Client: The site I want to cover mixes greasy methionines and leucines with histidines, charged side chains and exposed backbone, so a binder must bury the former without stranding the polar groups. The target is the copper chaperone PCu(A)C from a Gammaproteobacteria bacterium.

Its sequence is: MEFKSRRNHFLVSIISLLFFFSCSESGRDTPIEVIDAYLKKPLEGALSTAAYMSLKNISDNKIKIKGLTCNNLLAEFHQTVIKDSGMTSMNKLNLLTVEPKSEITLVPGKAHIMLMGKSMSNKTKGINCDLIIEDIDSFPPFKRAPVFFEIRD

My starting minibinder, 94 residues long, is: MREELISIYIEKIQELIEEVEKAEDEEEEDSLLRQILYAQHHLVELGATDEEVEKFGTDVSFLTPDPNDDELEKARAALERKILRLIEKRMRRQ

Predicted starting complex, target first:
């Protein structure tokens, strides 16, 4: 009776320890390093502006950027295209792909971020967003990375 | 050419603001407001400054679009057509 009771207590302790290891492994770092994130100061009265950053994939896996979520703002990835007529056009990008150990750069006149919403007219130093990352070769496959876009002129 | 495009977008925003004020239903108003949002974004991408732009000054309440909102894409296409038309009109005057 005592021997069974002590063995059961020991097994419960081992199971608890294994749960801690499992939780620790699922909390690994994001595979994307965000570099030089900023937004352009909105024109007076505007509810839309542009934001930029570089995304470095520090992993050996191909990484997909599924989106960007910001409190009370809509964020979209866009690509600027200059047509033969000289007119600019913008296409929404539903996905960004970063090859293993590679970097992509979002800059004016190319791929960039469109930020939209009422809070554009009432910001202080910048905005906080979450980058939505998919790494299908990792567990969990969906990750969030915090990004702060500081305001620049 | 950049400065000419900036001028075109400013002119179009002014016209869109007047159209918003005269809109007869919510669907028309929302379409026009979305066009203003895209025009503002174009100005930022072109590097427009506050000195180059008249105050937009519109106090618009705007529903947050769904990421795959067909209404947002339709507004983008509508604005592009209006901008092309204005470019062509200015070219004929020269």
């Amino acid at each position: 009776m005592e021997f069974k009771s002590r063995r059961n207590h020991f097994l419960v302790s081992i199971i608890s320890l294994l749960f801690f290891f499992s939780c620790s492994e699922s909390g690994r770092d994001t595979p994307i390093e965000v570099i030089d994130a900023y937004l352009k100061k909105p024109l007076e009265g505007a509810l839309s502006t542009a934001a930029y950053m570089s995304l470095k994939n520090i992993s050996d896996n191909k990484i997909k950027i599924k989106g960007l979520t910001c409190n009370n703002l809509l964020a979209e990835f866009h690509q600027t295209v200059i047509k033969d007529s000289g007119m600019t056009s913008m296409n929404k990008l539903n996905l960004l792909t970063v090859e293993p150990k590679s970097e992509i750069t979002l800059v004016p006149g190319k791929a960039h971020i469109m930020l939209m919403g009422k809070s554009m007219s009432n910001k202080t130093k910048g905005i906080n967003c979450d980058l939505i990352i998919e790494d299908i070769d990792s567990f969990p496959p969906f990750k969030r990375a915090p990004v702060f876009f500081e305001i620049r002129d | 050419m950049r400065e000419e495009l900036i001028s075109i977008y400013i002119e179009k925003i002014q016209e869109l603001i007047e159209e918003v004020e005269k809109a007869e239903d919510e669907e028309e108003e929302d379409s026009l407001l979305r066009q203003i949002l895209y025009a503002q974004h174009h100005l930022v991408e072109l590097g427009a400054t506050d000195e180059e732009v008249e105050k937009f000054g519109t106090d618009v309440s705007f529903l947050t679009p769904d990421p795959n909102d067909d209404e947002l894409e339709k507004a983008r296409a509508a604005l592009e057509r209006k901008i092309l038309r204005l470019i062509e009109k200015r070219m004929r005057r020269q």

Consultant: Every structure and binding effect here is a computer prediction, with nothing measured. The binder's second helix supplies much of the starting interface, with help from its third and fifth. Each candidate adds mutations to the working design, meaning the best binder so far, and is compared with it.

Client: Is the H42W variant a weaker or stronger partner for the target?

Consultant: Much weaker, by prediction. Binder His42, in the second helix, rests against target Met90. With tryptophan there is no reliable bound arrangement, perhaps because the fused rings are too large for that space.

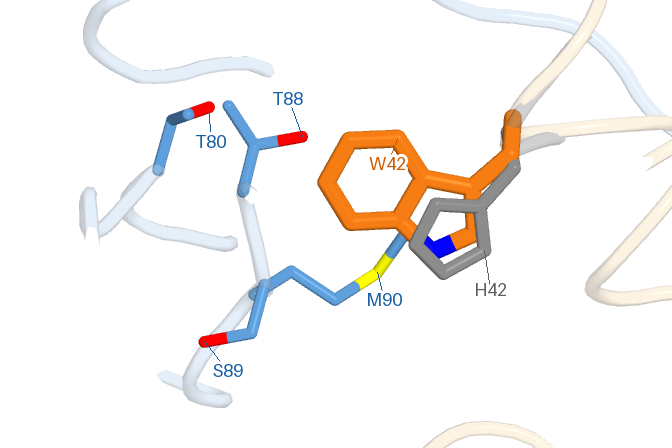
H42W, with the old side chain in gray, the new one in orange, and target Thr80, Thr88, Ser89 and Met90 in blue. In every panel, a dashed line is a polar contact in that particular model; a bond that most other predictions lack is treated as absent in the text.

Client: I only have budget for variants that improve binding. Does L37H qualify?

Consultant: It doesn't; predicted binding drops sharply. Binder Leu37, in the same helix, lies against target Leu47 and Ser48 and makes a backbone hydrogen bond to that serine. Histidine leaves the docking uncertain. A polar ring probably suits this greasy contact poorly.

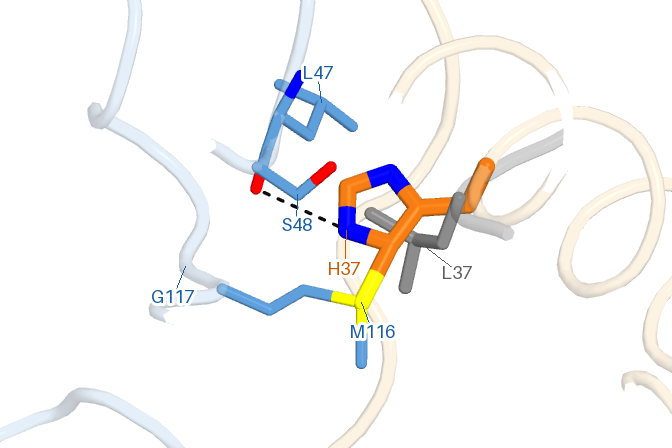
L37H beside target Leu47, Ser48 and Met116.

Client: Would V44L leave the binder holding the target any differently from the working design?

Consultant: Yes, far more weakly in the model. Binder Val44, also in the second helix, nestles against target Lys40 and Leu43. Leucine is only one carbon larger, yet no convincing complex forms, which suggests little spare room.

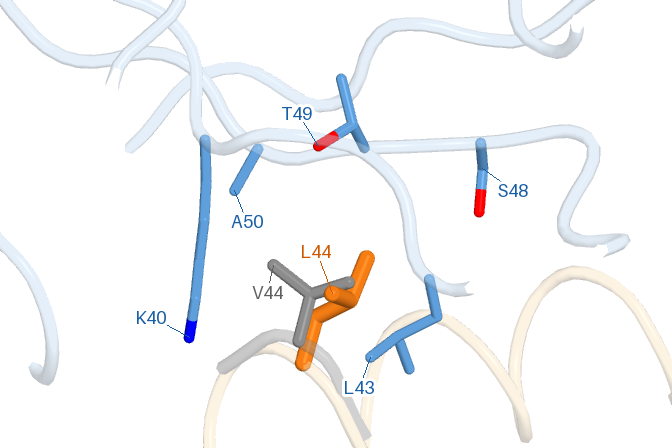
V44L among target Lys40, Leu43 and Thr49.

Client: Say whether F56I, L72F and R76W together hurt or help binding.

Consultant: They are predicted to hurt badly. Binder Phe56, in the third helix, covers target Leu43 and Ala46. In the binder's fifth helix, Leu72 grazes target Leu74 and Glu76, while Arg76 hydrogen-bonds to the backbone of target Met90. The candidate has no dependable placement, and the blame cannot be assigned to one mutation.

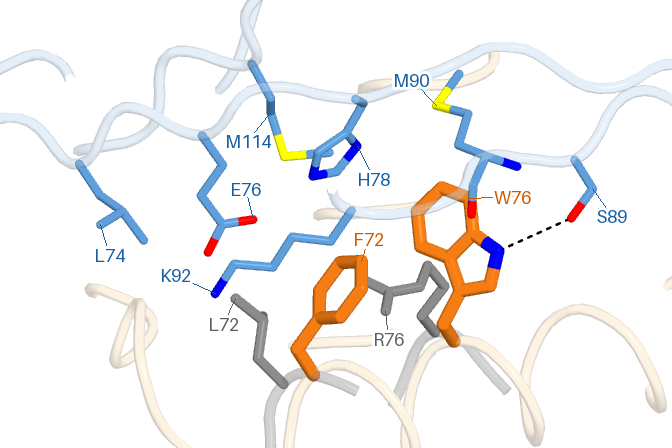
R76W and L72F near target Leu74, Glu76 and Met90.

Client: How would binding shift if the binder took on K55A?

Consultant: It is not expected to shift. Binder Lys55, in the third helix, only brushes target Glu44, and alanine settles against that residue. The positive charge apparently adds little. The starting sequence remains the working design.

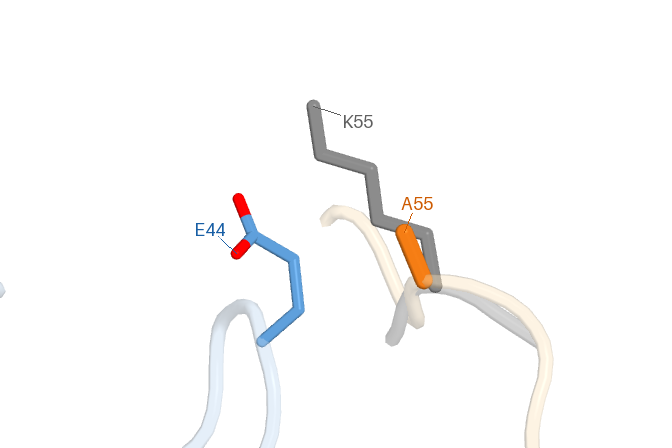
K55A next to target Glu44.

Client: Is the variant with M1L, E45F and S61Y a weaker or stronger partner?

Consultant: Far weaker, as computed, with no trustworthy complex. Binder Glu45, in the second helix, hydrogen-bonds to target Tyr52, Thr80 and the Gly109 backbone, which a phenylalanine side chain cannot do. The binder's terminal Met1 and fourth-helix Ser61 merely skim target Ser85 and Lys118, respectively. That makes E45F the natural suspect, though no candidate isolates it.

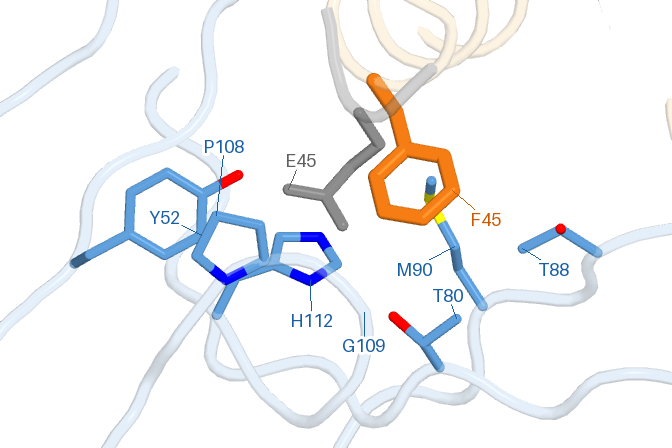
E45F with target Tyr52, Thr80, Gly109 and His112.

Client: Does M91K earn a place in my budget?

Consultant: It does; predicted binding goes up. Binder Met91, in the fifth helix, has no lasting contact with the target, and lysine only just reaches target Ser85. The contacts don't explain the gain. M91K joins the working design.

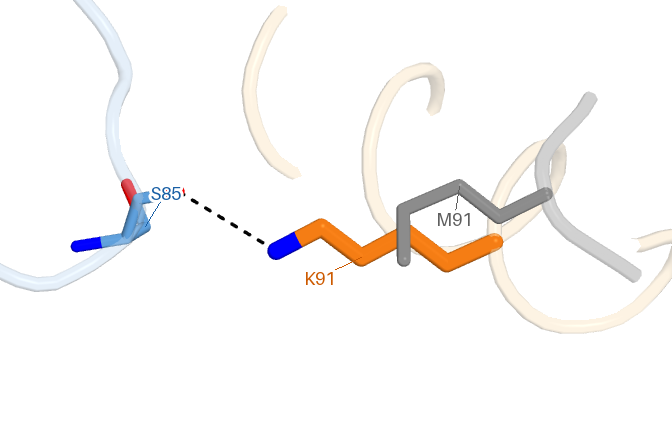
M91K near target Ser85.

Client: Would L5E make the binder bind any differently?

Consultant: Yes, more strongly, by prediction. Binder Leu5, in the first helix, hardly meets target Thr88, whereas glutamate hydrogen-bonds to it and leans on target Met87. The binder also repositions: its His41 gains a backbone hydrogen bond to target Ser48, while its Tyr38 loses a hydrogen bond to target Glu76. The benefit may come from the new polar pairing, the repositioning or both. L5E is carried forward.

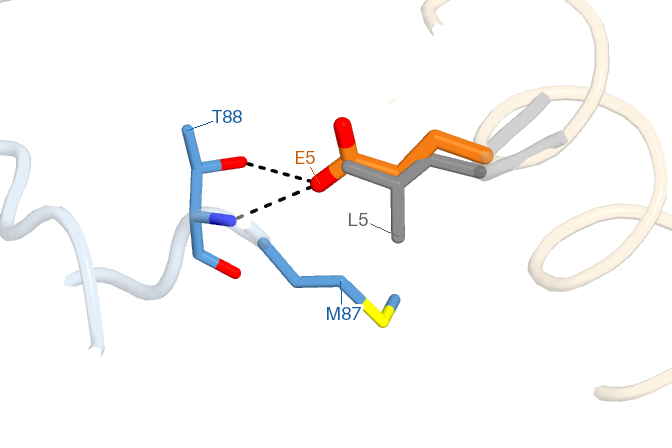
L5E beside target Met87 and Thr88.

Client: Tell me whether I8V, L37F and R90A hurt or help as a set.

Consultant: They hurt, in the model. Shortening binder Ile8, in the first helix, removes its contact with target Met87. Binder Arg90, in the fifth, forms a salt bridge with target Glu76 that alanine cannot keep, although it still touches target Leu74. Binder Phe37 retains leucine's contacts, but the binder's His41 loses its hold on target Thr49, Ala50 and His112. Any of these losses could contribute.

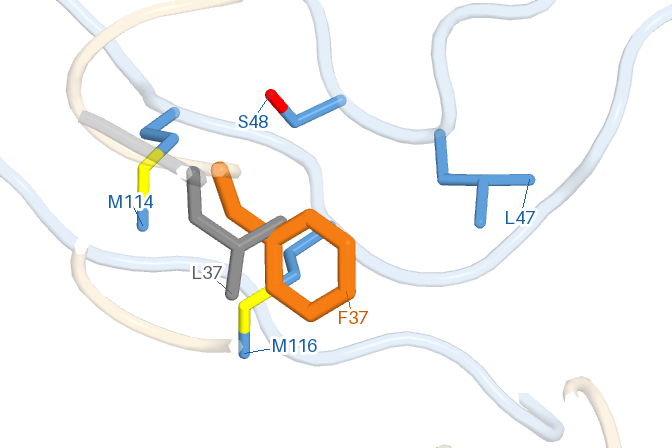
L37F against target Leu47, Ser48 and Met116.

Client: How would binding shift with E5Y?

Consultant: It is expected to weaken greatly. Binder Glu5 hydrogen-bonds to target Thr88; tyrosine instead lies over target Gly86 and Met87 and bonds to the latter's backbone. The binder moves, pulling its Leu37 off target Met116 and its His41 off target Ser48 and His112. The ring seems to win contacts at the edge at the expense of the center.

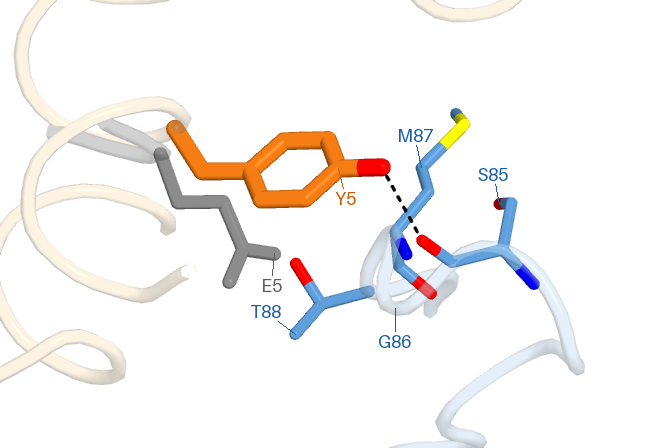
E5Y alongside target Gly86, Met87 and Thr88.

Client: Is the D50N variant a weaker or stronger partner?

Consultant: Neither, according to the prediction. Binder Asp50, in the third helix, hydrogen-bonds to the backbone of target Glu44 while sitting near its negative charge. Asparagine keeps the bond and removes the repulsion, so that repulsion probably costs little. Aspartate stays.

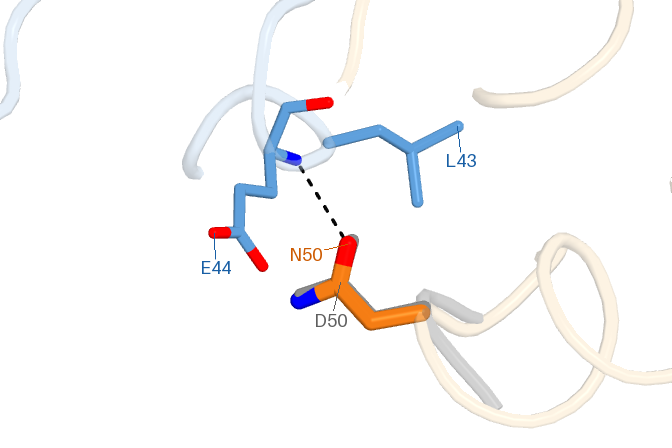
D50N next to target Leu43 and Glu44.

Client: Does the combination of E5Y, T49L and R90Y qualify for the budget?

Consultant: It doesn't; computed binding falls steeply, and the docking becomes unreliable. The candidate gives up binder Glu5's hydrogen bond to target Thr88 and binder Arg90's salt bridge to target Glu76. Binder Thr49, in a loop, only grazes target Leu43. E5Y is damaging alone and may be enough to explain this.

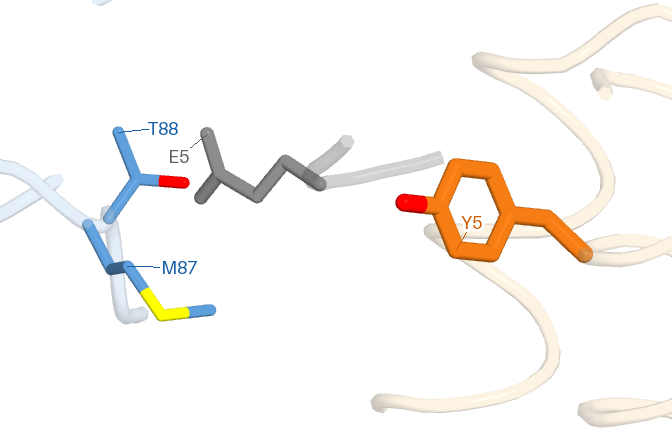
E5Y laid onto the working design's pose, near target Met87 and Thr88.

Client: Would E24D with V44A bind any differently from the working design?

Consultant: Yes, more strongly, as modelled. Binder position 24, in a loop, makes no persistent target contact with either residue. At binder position 44, valine touches target Lys40 and Leu43, while alanine tucks against target Thr49. A smaller side chain may let the helix seat better, which fits the leucine result, but the mutations are not separated here. Both are kept.

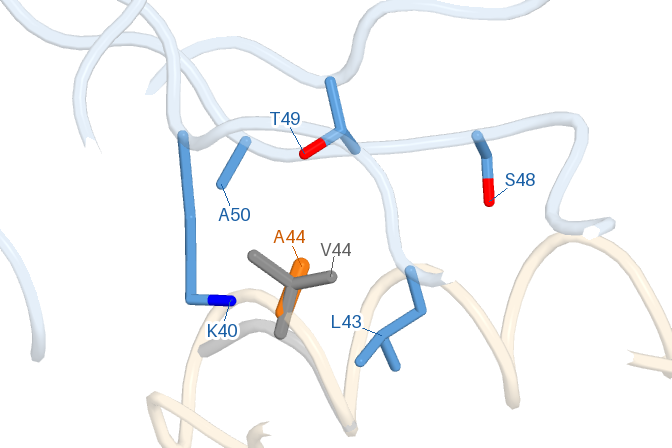
V44A among target Lys40, Leu43 and Thr49.

Client: Say whether I8Q, H41F and H42F hurt or help.

Consultant: They help, the prediction says. Binder Phe41 gives up histidine's hydrogen bonds to target His112 and the Thr49 backbone, but presses against both residues and still meets target Ala50, Met90 and Met114. Binder Phe42 adds target Thr88 to histidine's contacts with Ser89 and Met90. Binder Gln8 loses isoleucine's faint touch on target Met87, and binder Glu5 loses its bond to target Thr88. Nonpolar rings plausibly suit this methionine-rich patch, though the credit belongs to the set. All three enter the working design.

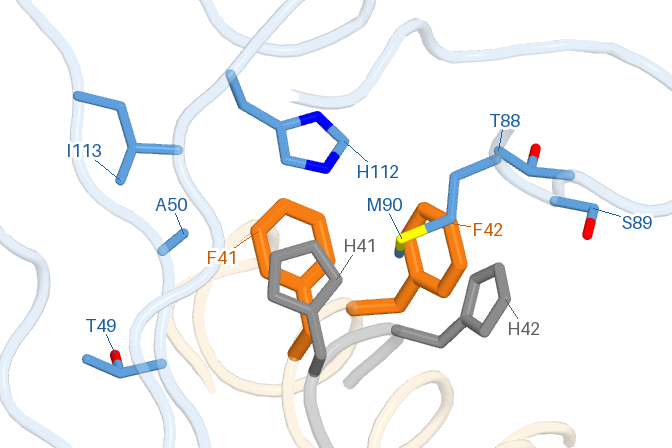
H41F and H42F with target Thr49, Ala50, Thr88, Met90 and His112.

Client: How would binding shift if the binder took on A44K?

Consultant: It is predicted to weaken severely. Binder Ala44 fits against target Thr49, and lysine leaves no credible complex. A long, positive side chain probably crowds this spot and may also repel target Lys40.

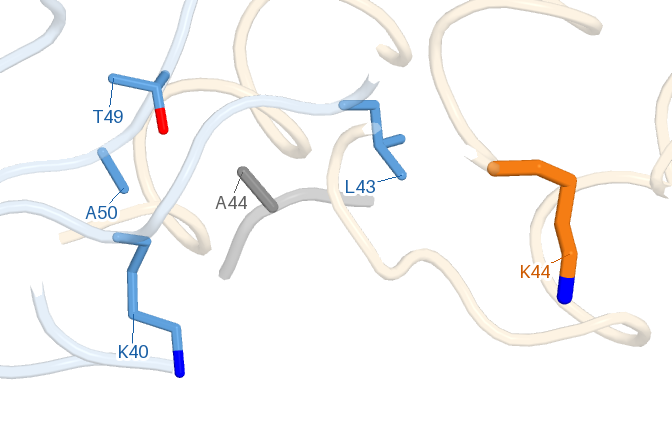
A44K laid onto the working design's pose, near target Lys40, Leu43 and Thr49.

Client: Is the L43K variant a weaker or stronger partner?

Consultant: Much weaker, in the model. The binder's Leu43, in the second helix, meets the target's own Leu43. With lysine, the binder finds no settled position, presumably because a charge disrupts that hydrophobic pairing.

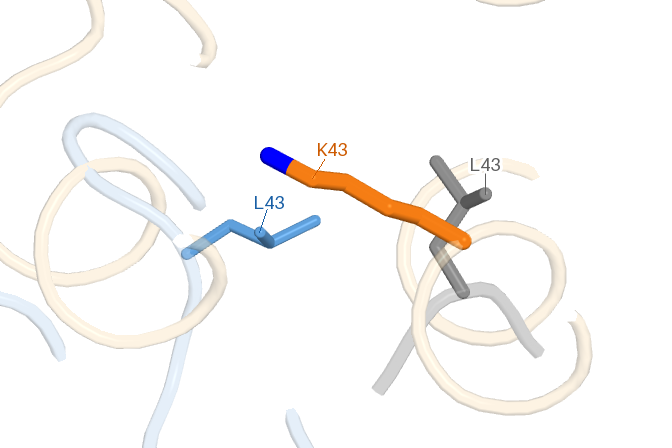
Binder mutation L43K laid onto the working design's pose, beside target Leu43.

Client: Do K12Q, A44V and R90M together merit my budget?

Consultant: They don't; predicted binding is flat. Binder position 12, in the first helix, has no stable target contact either way. Binder Val44 trades target Thr49 for Lys40 and Leu43. Binder Met90 loses arginine's salt bridge to target Glu76, but keeps target Leu74 and adds Met116. The effects may be small or may cancel, and none of these mutations is kept.

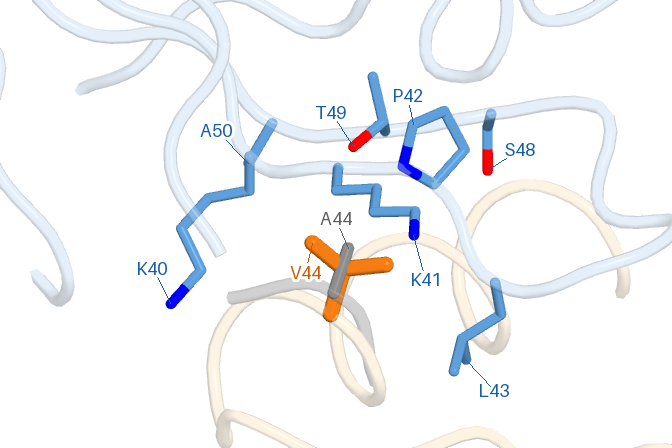
A44V among target Lys40, Leu43 and Thr49.

Client: Would Y9F leave binding any different?

Consultant: No, essentially the same, as computed. Binder Tyr9, in the first helix, scarcely reaches target Thr88, and so does phenylalanine. The hydroxyl seems unimportant to the interface, and the working design is unchanged.

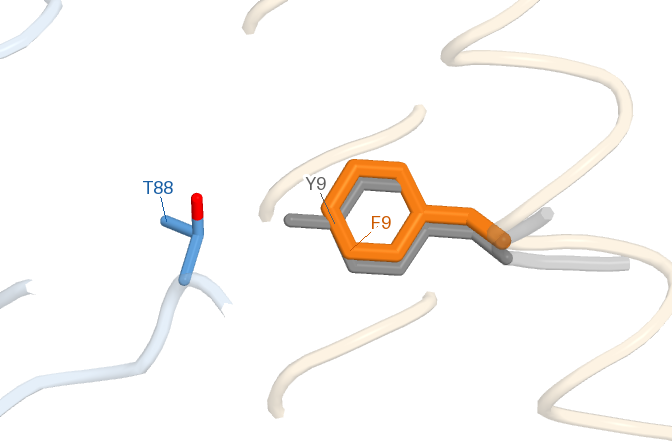
Y9F near target Thr88.

Client: Which design comes out best overall?

Consultant: The one carrying L5E, I8Q, E24D, H41F, H42F, V44A and M91K. It is predicted to bind far better than the start, and its interface is modelled with confidence.

Its sequence is: MREEEISQYIEKIQELIEEVEKADDEEEEDSLLRQILYAQFFLAELGATDEEVEKFGTDVSFLTPDPNDDELEKARAALERKILRLIEKRKRRQ

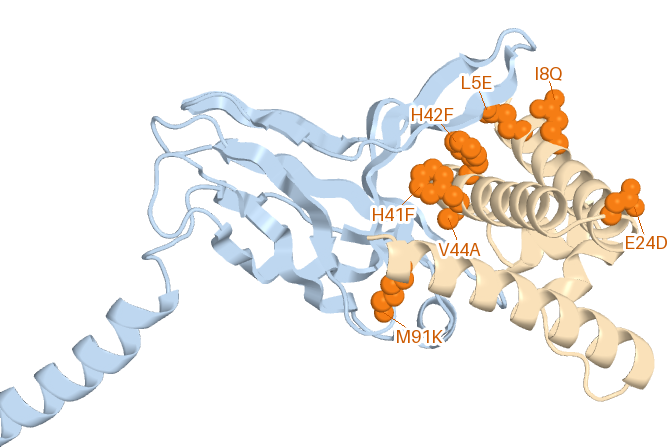
The final complex, with the target in pale blue, the binder in pale orange and side chains that differ from the start as orange spheres.

Client: So what does this target want from a binder?

Consultant: The predictions favor a largely hydrophobic face on the second helix. Binder Leu37 covers target Leu47 and Met116, and binder Leu43 pairs with target Leu43. The binder's aromatic Tyr38, Phe41 and Phe42 gather around target Met90, with the first two also reaching Met114. Binder position 44 should stay small, as alanine or at most valine.

Polar groups border that face. Binder Gln40 bonds to the target backbone at Leu47 and Ser48, binder Glu45 to target Tyr52 and the Gly109 backbone, and binder position 50, as aspartate or asparagine, to the backbone of target Glu44.

In the final model, the binder's fifth helix lays Ile83 and Leu84 on target Leu47, and its Ile87 and Lys91 on target Leu74. Binder Glu80 and Arg90 form salt bridges with target Lys118 and Glu76, respectively, though the latter bridge may be replaceable by nonpolar contact. Glutamate is favored at binder position 5, even though its hydrogen bond does not persist.

On the binder, the predictions argue against tyrosine at 5, histidine at 37, tryptophan at 42, lysine at 43, and leucine or lysine at 44. They favor keeping the central patch nonpolar and sizing each side chain to the space available.